Minibinder substitutions against an archaeal CBS-domain protein

The starting design was a 70-residue, four-helix minibinder modelled against a putative archaeal transcriptional regulator with C-terminal CBS domains. All structures and binding outcomes here came from computation, and none was measured.

Target sequence: MLTIPELKEITYEIRTARQKHKIKSSELARASKISPSAMSKLENDRLKPSYNMVYGVLDALNKLIVAKGTPKSVSLKMIRNVISVSPVDTISRAREIMKKNDISQLPIVDRDGRITGLVTEKSILDNPDAVTCDEAIEFSYAIVGPDEDLEKARQVVRNVQAILVVKDGRLFGILTKSDFL

Starting design: SEEIEKLIKEAEKYSPVLARMLRFLAKKGGKKGKKQGREALKNVKYQLAAPPEYKKAMIKIYKKLLKLLD

A model of the two together, with the target as the first chain:
Amino acid sequence: MLTIPELKEITYEIRTARQKHKIKSSELARASKISPSAMSKLENDRLKPSYNMVYGVLDALNKLIVAKGTPKSVSLKMIRNVISVSPVDTISRAREIMKKNDISQLPIVDRDGRITGLVTEKSILDNPDAVTCDEAIEFSYAIVGPDEDLEKARQVVRNVQAILVVKDGRLFGILTKSDFL
Amino acid sequence: SEEIEKLIKEAEKYSPVLARMLRFLAKKGGKKGKKQGREALKNVKYQLAAPPEYKKAMIKIYKKLLKLLD
């Protein structure tokens, strides 16, 4: 069975894609050869556009997206091949890994490859009685998907010890403040 | 306590990771457990890959734990 999207789904996608690629409404109106007033009404569901109007707006939008280029995501800068520990690894082993690799944070990953937390030099110092990594959990971290906007990640990284890039619960990469310097 | 264990079992229905976080905080307990629990609650907003309903659940569960640690 063929399905036809509702108009409000199409207009929502137009507005969302325009904003994602930082294309001004006036810019799209000009490229579509319609007035700014008509573009505003289209995006706010205040007119019933012809098929040719919708097609022309979509065609113009696609051309502008190509001209603007692809927005940068965290996948561009993230550190792949992330060194991690298990929840039951000892703090002594975690410290040794940190020292050997000149890093101060380690994602905690279970047998299934799923993220269960983070351990850091700070969390180890904050939990002096900890024996295993799951007893020295760092809570100051962010989790983002691989397509998350890089500039948003730059803003977030100021507030956390690490940004973990995760898809379907699995670790794909890591970002820290040093990756943005 | 029985209340904390019930909360941990509730959390496990959402995620084994959330349940583990609660067990960690409960084991710390007292002033230190409350301090780290407040940090956990503060950082829910940075779980950007999590669905909104899961973030709402995390907030409610962490708030309940903090009250039980009083």

The binder's second helix lay across target T116, E135, I137 and F139, and its third helix also leaned on F139. The end of that third helix and the following loop ran beside the target's Y141–V144 strand, making backbone hydrogen bonds with I143. Each step altered the parent sequence, meaning the best design up to that point. Below, residues numbered 70 or lower are the binder's, and higher numbers are the target's.

Step 1. M21Q replaced a helix 2 methionine that packed against target I137 and F139. As a variant of the parent sequence, M21Q was predicted to be a stronger binder, and it was carried forward. Q21 stayed against F139 and added hydrogen bonds to Y141 and the backbone of T116, while V17 picked up R114 and I115. Glutamine probably suited the site because it has roughly methionine's reach but ends in an amide that can satisfy polar partners.

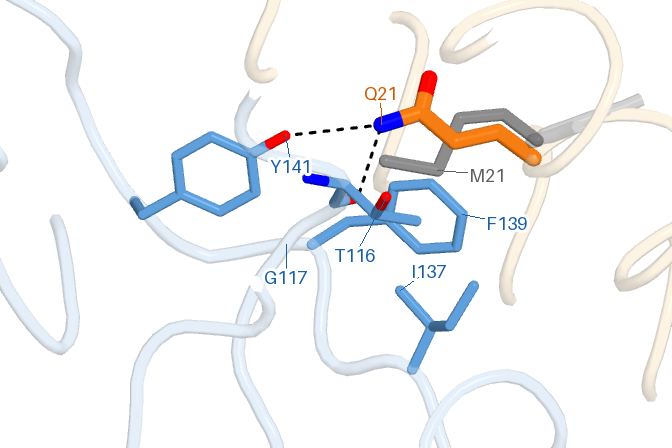
M21Q near target T116, I137, F139 and Y141, with the old side chain in gray, the new one in orange and target residues in blue. Only one of the repeated predictions is pictured each time, with dashes for its possible hydrogen bonds; the text follows the consensus of the predictions, so the two can differ.

Step 2. N43D+Y62V changed a helix 3 asparagine that brushed target F139, S140, Y141, N159 and V160, and a helix 4 tyrosine that grazed F139. The predicted affinity trailed that of the parent sequence by a wide margin, and the pair was discarded. The variant could not be placed reliably on the target. A charge at 43 may have been costly to bury, or losing the tyrosine may have disturbed the binder's fold; the two effects were not separated.

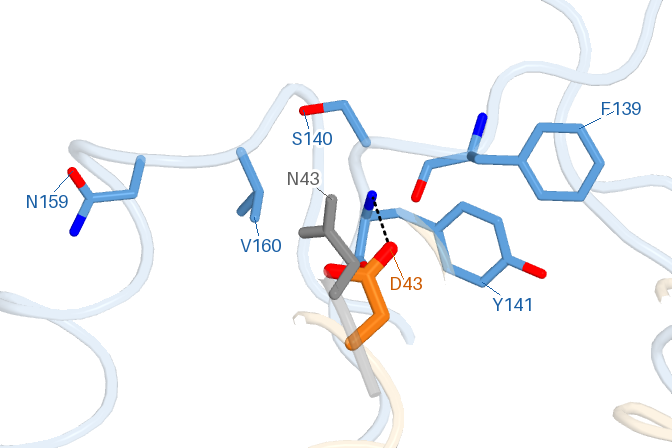
N43D beside target F139, S140, Y141, N159 and V160.

Step 3. L48Y+A50E altered the loop after helix 3. L48 had a backbone hydrogen bond with target I143 and packed against V144, whereas A50 had no lasting contact. Under these substitutions the modelled interface became stronger, and both entered the parent sequence. Y48 kept the leucine's contacts and reached K152 and V156 on a target helix, while E50 only skimmed I143. The larger ring plausibly covered more nonpolar surface, although neither substitution was tested alone.

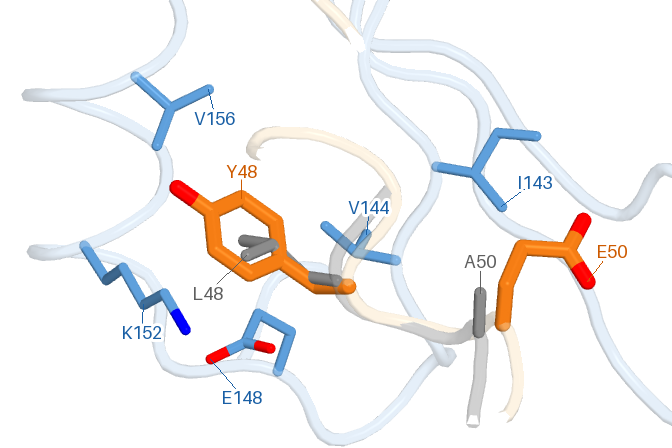
L48Y+A50E with target I143, V144, E148, K152 and V156.

Step 4. Y48D exchanged the tyrosine that bonded to the target I143 backbone and rested on V144, K152 and V156. This variant was dropped, with much worse predicted binding. D48 held no persistent contact, even through its backbone. Helix 2 also lost contacts with P87, R114 and I115, though Q36 gained a hydrogen bond to N127 and N43 met F139. Aspartate was probably too short and polar to cover the two valines, and its charge may have been unwelcome near E148.

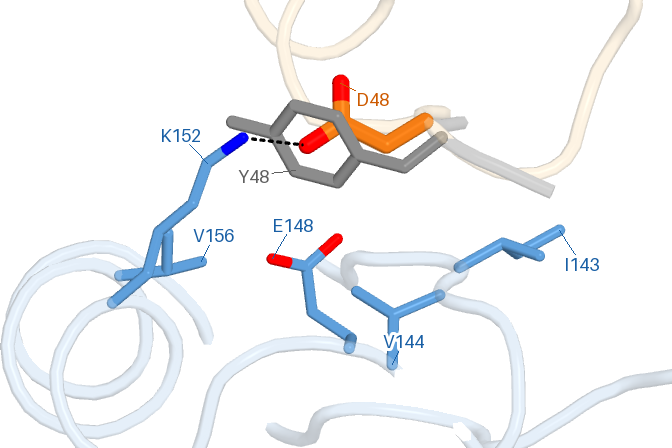
Y48D with target I143, V144, E148, K152 and V156.

Step 5. Y46N changed a helix 3 tyrosine that packed against target A142, V156, N159 and V160 and shared a backbone hydrogen bond with I143. Against the target, it made for a worse binder in the prediction and was not retained. N46 touched only I143, hydrogen bonding to its backbone. Q21 and Q47 lost their bonds to Y141, and K27 its salt bridge with E135, while Q36 and N43 gained some packing. The ring had likely filled a largely nonpolar patch that a small amide could not span.

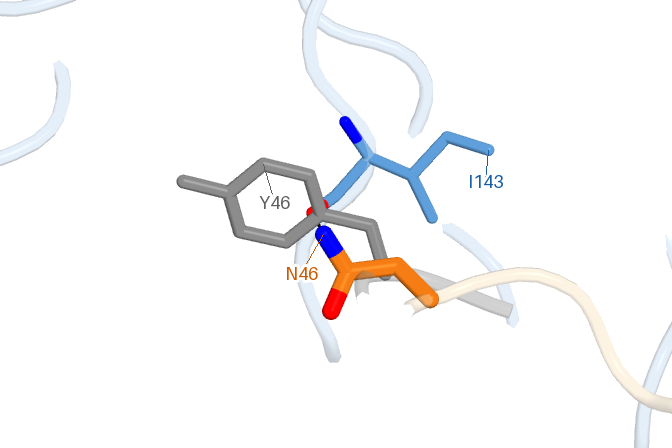
Y46N next to target I143.

Step 6. S15Q+R20Y+F24L+Y48E combined four substitutions. Loop residue S15 grazed target R114, and R20 in helix 2 lay against P87 and T116 with a salt bridge to D134. F24, one turn along, touched N127, E135, A136, I137 and F139, and Y48 covered V144, K152 and V156. The sequence containing all four was predicted to bind far more loosely and was set aside. No dependable pose emerged. An acid at 48 echoed step 4, but removing the salt bridge or the F24 ring could also have mattered.

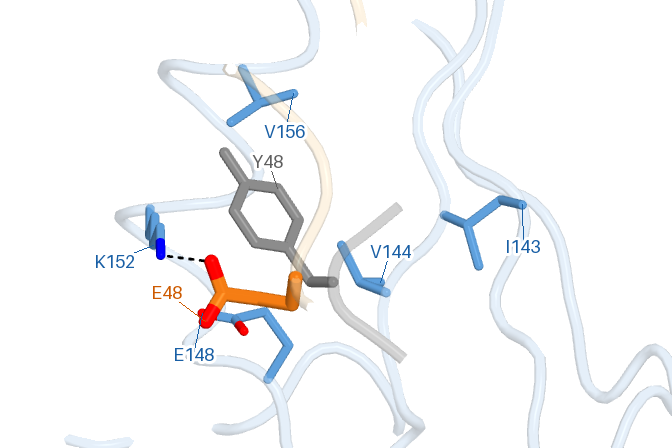
Y48E with target I143, V144, E148, K152 and V156.

Step 7. Q21V+F24R replaced the glutamine that linked target T116 and Y141, and the phenylalanine that spread over N127, E135, A136, I137 and F139. The variant was computed to be a much weaker binder than the parent sequence, which stayed in place. V21 retained only F139, R24 touched only E135, and K27 lost its salt bridge. Valine has no side-chain hydrogen bonding group, and arginine seemed a poor cover for the nonpolar I137 and F139, so either could have contributed.

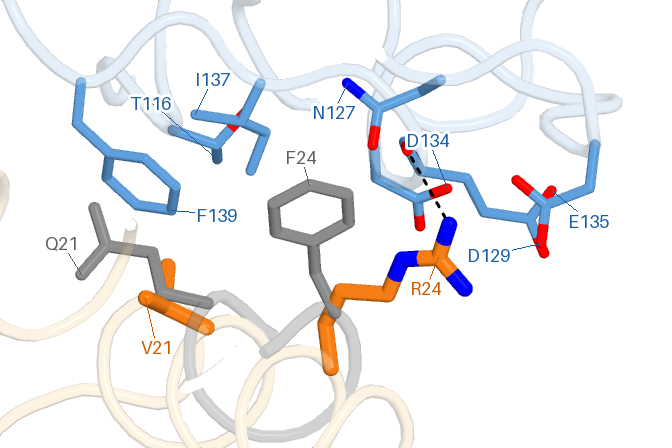
Q21V+F24R among target T116, N127, D134, E135, I137 and F139.

Step 8. L7V+V17A+L25I+Q36E spanned three helices. L7 in helix 1 was away from the target. In helix 2, V17 touched R114, I115 and T116, and L25 touched F139, while Q36 in helix 3 brushed I137 and F139. The predicted affinity exceeded that of the parent sequence, and all four were carried forward. A17 kept only T116, and the other three positions behaved as before. Elsewhere, E50 formed a salt bridge with R114, Q21 packed against T116 and N43 against F139, while K28 lost a bond to the D126 backbone. The smaller residue at 17 may have let the binder settle differently, but no single substitution could be credited.

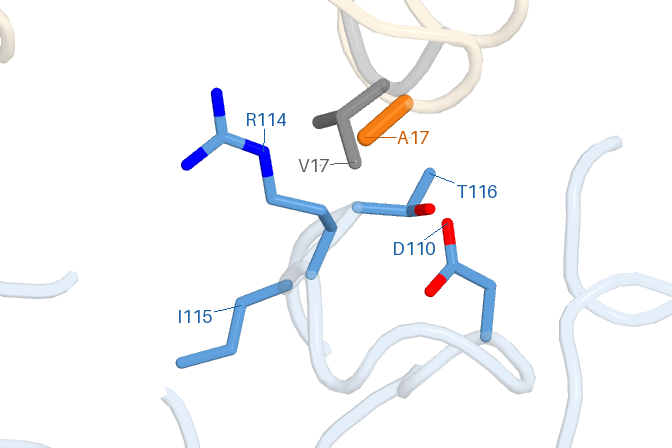
V17A beside target D110, R114, I115 and T116.

Step 9. I25K+A49V changed the helix 2 isoleucine resting on target F139 and the loop alanine that lay against I143 and V144, with a backbone hydrogen bond to I143. Under this pair the interface was expected to become far weaker, so neither was kept. The model found no convincing arrangement. Lysine may have put a charge into nonpolar packing, and the branched valine may have crowded the closely paired backbones.

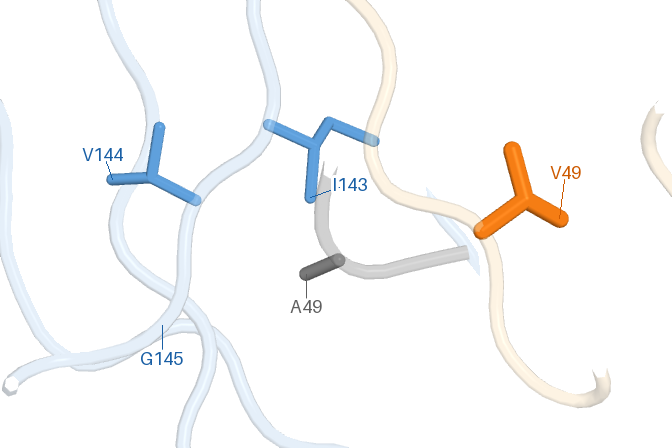
A49V beside target I143, V144 and G145.

Step 10. I61G removed a helix 4 side chain that had no regular contact with the target. The variant showed essentially no gain or loss in predicted binding, and the parent sequence kept I61. G61 also stayed off the target, and the only new contact was between E50 and I143. Distance from the interface probably explained the tolerance, although glycine generally destabilizes helices.

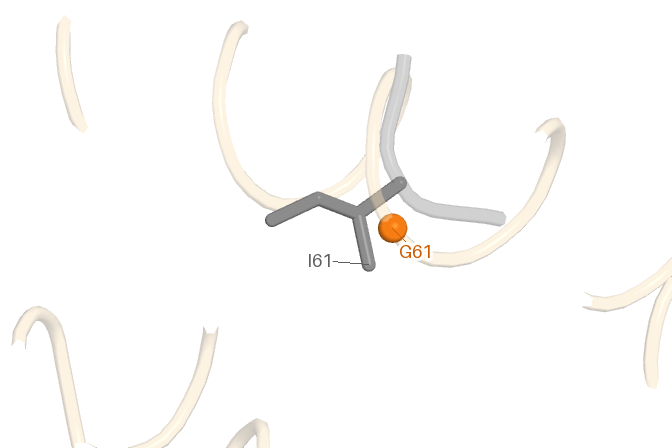
I61G, with no target residue near enough to be drawn.

Step 11. Q21W replaced the glutamine that packed against target T116 and F139 and hydrogen bonded to Y141 and the T116 backbone. It made for a far worse binder in the model and was discarded. The complex had no reliable pose. The rigid indole was probably too bulky for a space that had accepted methionine and glutamine, and it could not reproduce the amide's bonding.

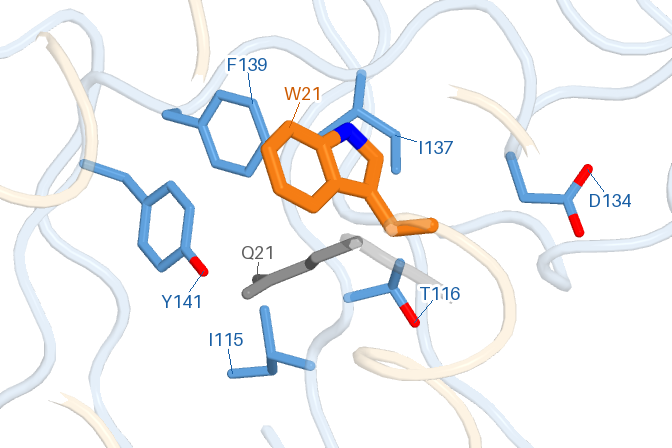
Q21W among target I115, T116, I137, F139 and Y141.

Step 12. R20A+F24M+Y48M+E50D altered both helix 2 and the loop. R20 and E50 made salt bridges with target D134 and R114, respectively. F24 covered N127 and the stretch from E135 to F139, and Y48 lay on V144, K152 and V156. This sequence was predicted to bind much more loosely and was not adopted. Both salt bridges vanished, as did hydrogen bonds from Q21 to T116 and from Y46 to I143. M24 kept all but N127, and M48 kept the tyrosine's contacts and added E148. The shorter residues at 20 and 50 may therefore have mattered, though the methionines could have packed less well than the rings.

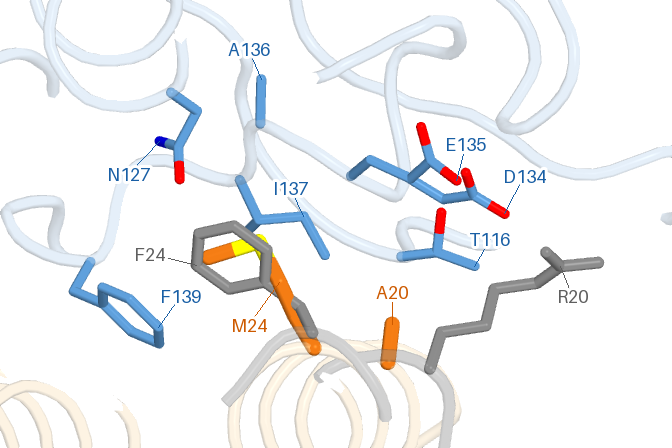
R20A+F24M with target T116, N127, D134, E135, I137 and F139.

Step 13. K27R+A40L+Q47E+A49M changed four contacting residues. K27 in helix 2 paired with target E135, and A40 in helix 3 sat on F139. In the loop, Q47 bonded to the Y141 backbone and touched I143, while A49 lay against I143 and V144. The variant was a far weaker predicted binder than the parent sequence and was left behind. Its placement on the target was uncertain. Enlarging two close-packed alanines may have pushed the surfaces apart, but the cause was not isolated.

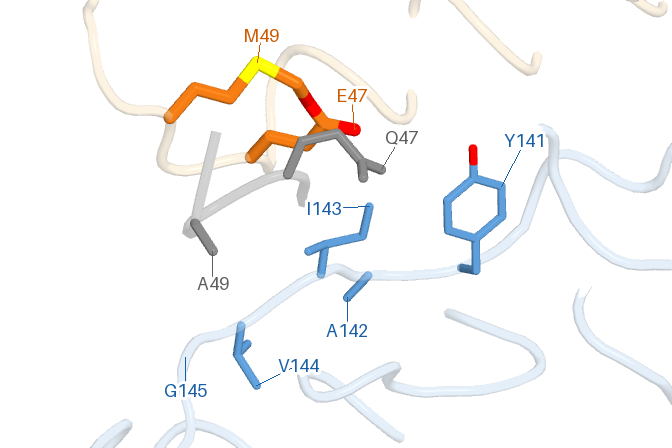
Q47E+A49M along target Y141, A142, I143, V144 and G145.

Step 14. E36M+N43S+Y48H+Y54L involved the loop and the helices on either side. E36 brushed target I137 and F139, N43 packed against F139, Y48 reached V144, K152 and V156, and Y54 grazed R114. The computed affinity fell far short of that of the parent sequence, which was retained. H48 kept I143 and V144 and hydrogen bonded to E148, but no longer reached K152 or V156. M36 and S43 made only glancing contacts, and L54 had no steady one. The new polar bond apparently did not offset the packing lost across these positions.

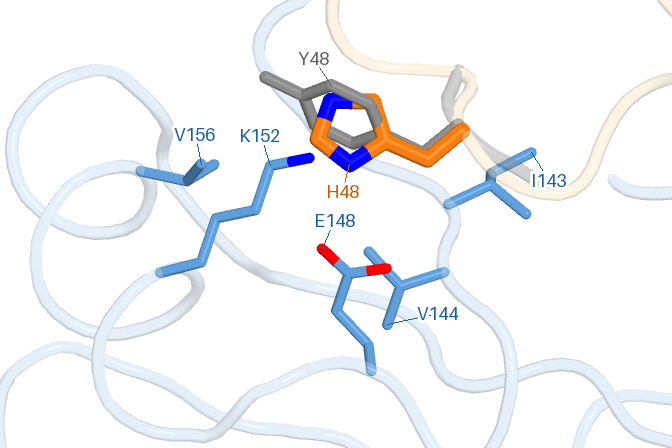
Y48H with target I143, V144, E148, K152 and V156.

Step 15. F24V+E36Y+Q47I+A49W changed F24, which covered target N127, E135, A136, I137 and F139, and E36, which skimmed the last two. It also replaced Q47, bonded to the Y141 backbone, and A49, paired with I143. The modelled interface became much weaker, and the set was dropped. Y36 packed against I137 and F139 and bonded to the backbone from E135 to I137. However, V24 touched only D134 and E135, I47 lost the Y141 bond, and W49 left the target. Contacts from A17 to T116, I25 to F139 and K27 to E135 also disappeared. The binder seemed to have shifted, perhaps through lost bulk at 24 and added bulk at 49.

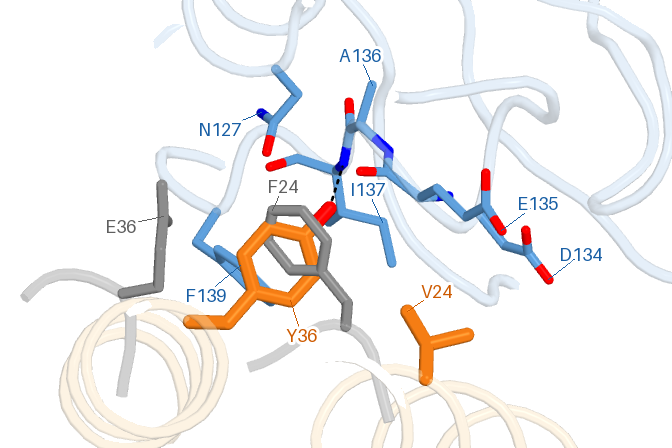
F24V+E36Y with target N127, D134, E135, A136, I137 and F139.

The best design overall came from step 8 and carried L7V+V17A+M21Q+L25I+Q36E+L48Y+A50E. It was predicted to bind far better than the starting design, with a confidently modelled interface.

Final design: SEEIEKVIKEAEKYSPALARQLRFIAKKGGKKGKKEGREALKNVKYQYAEPPEYKKAMIKIYKKLLKLLD

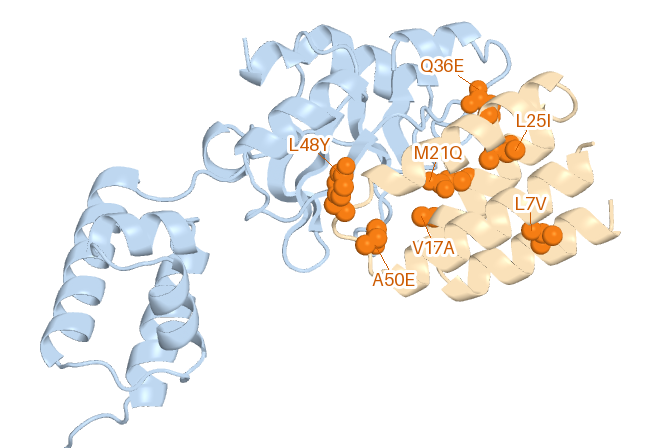
The final complex, with the target in pale blue, the binder in pale orange and side chains that differ from the start as orange spheres.

The predictions favored a binder that held two neighboring parts of this target. Around target F139, they favored glutamine at 21, bonding to T116 and Y141, with F24, I25, A40 and N43 supplying packing. Along the target strand, they favored backbone pairing with I143 and tyrosines at 46 and 48 reaching the helix that carries V156. Single substitutions supported the choices at 21, 46 and 48 most directly.

Evidence from combined substitutions was less certain. It favored an aromatic ring at 24, alanine at 49, and long charged side chains at the rim, where R20, K27 and E50 paired with target D134, E135 and R114. The clearest things to avoid, by these predictions, were tryptophan at 21, a small polar residue such as asparagine at 46, and aspartate at 48. Every variant that enlarged A49 or replaced F24 also fared much worse, though always alongside other changes.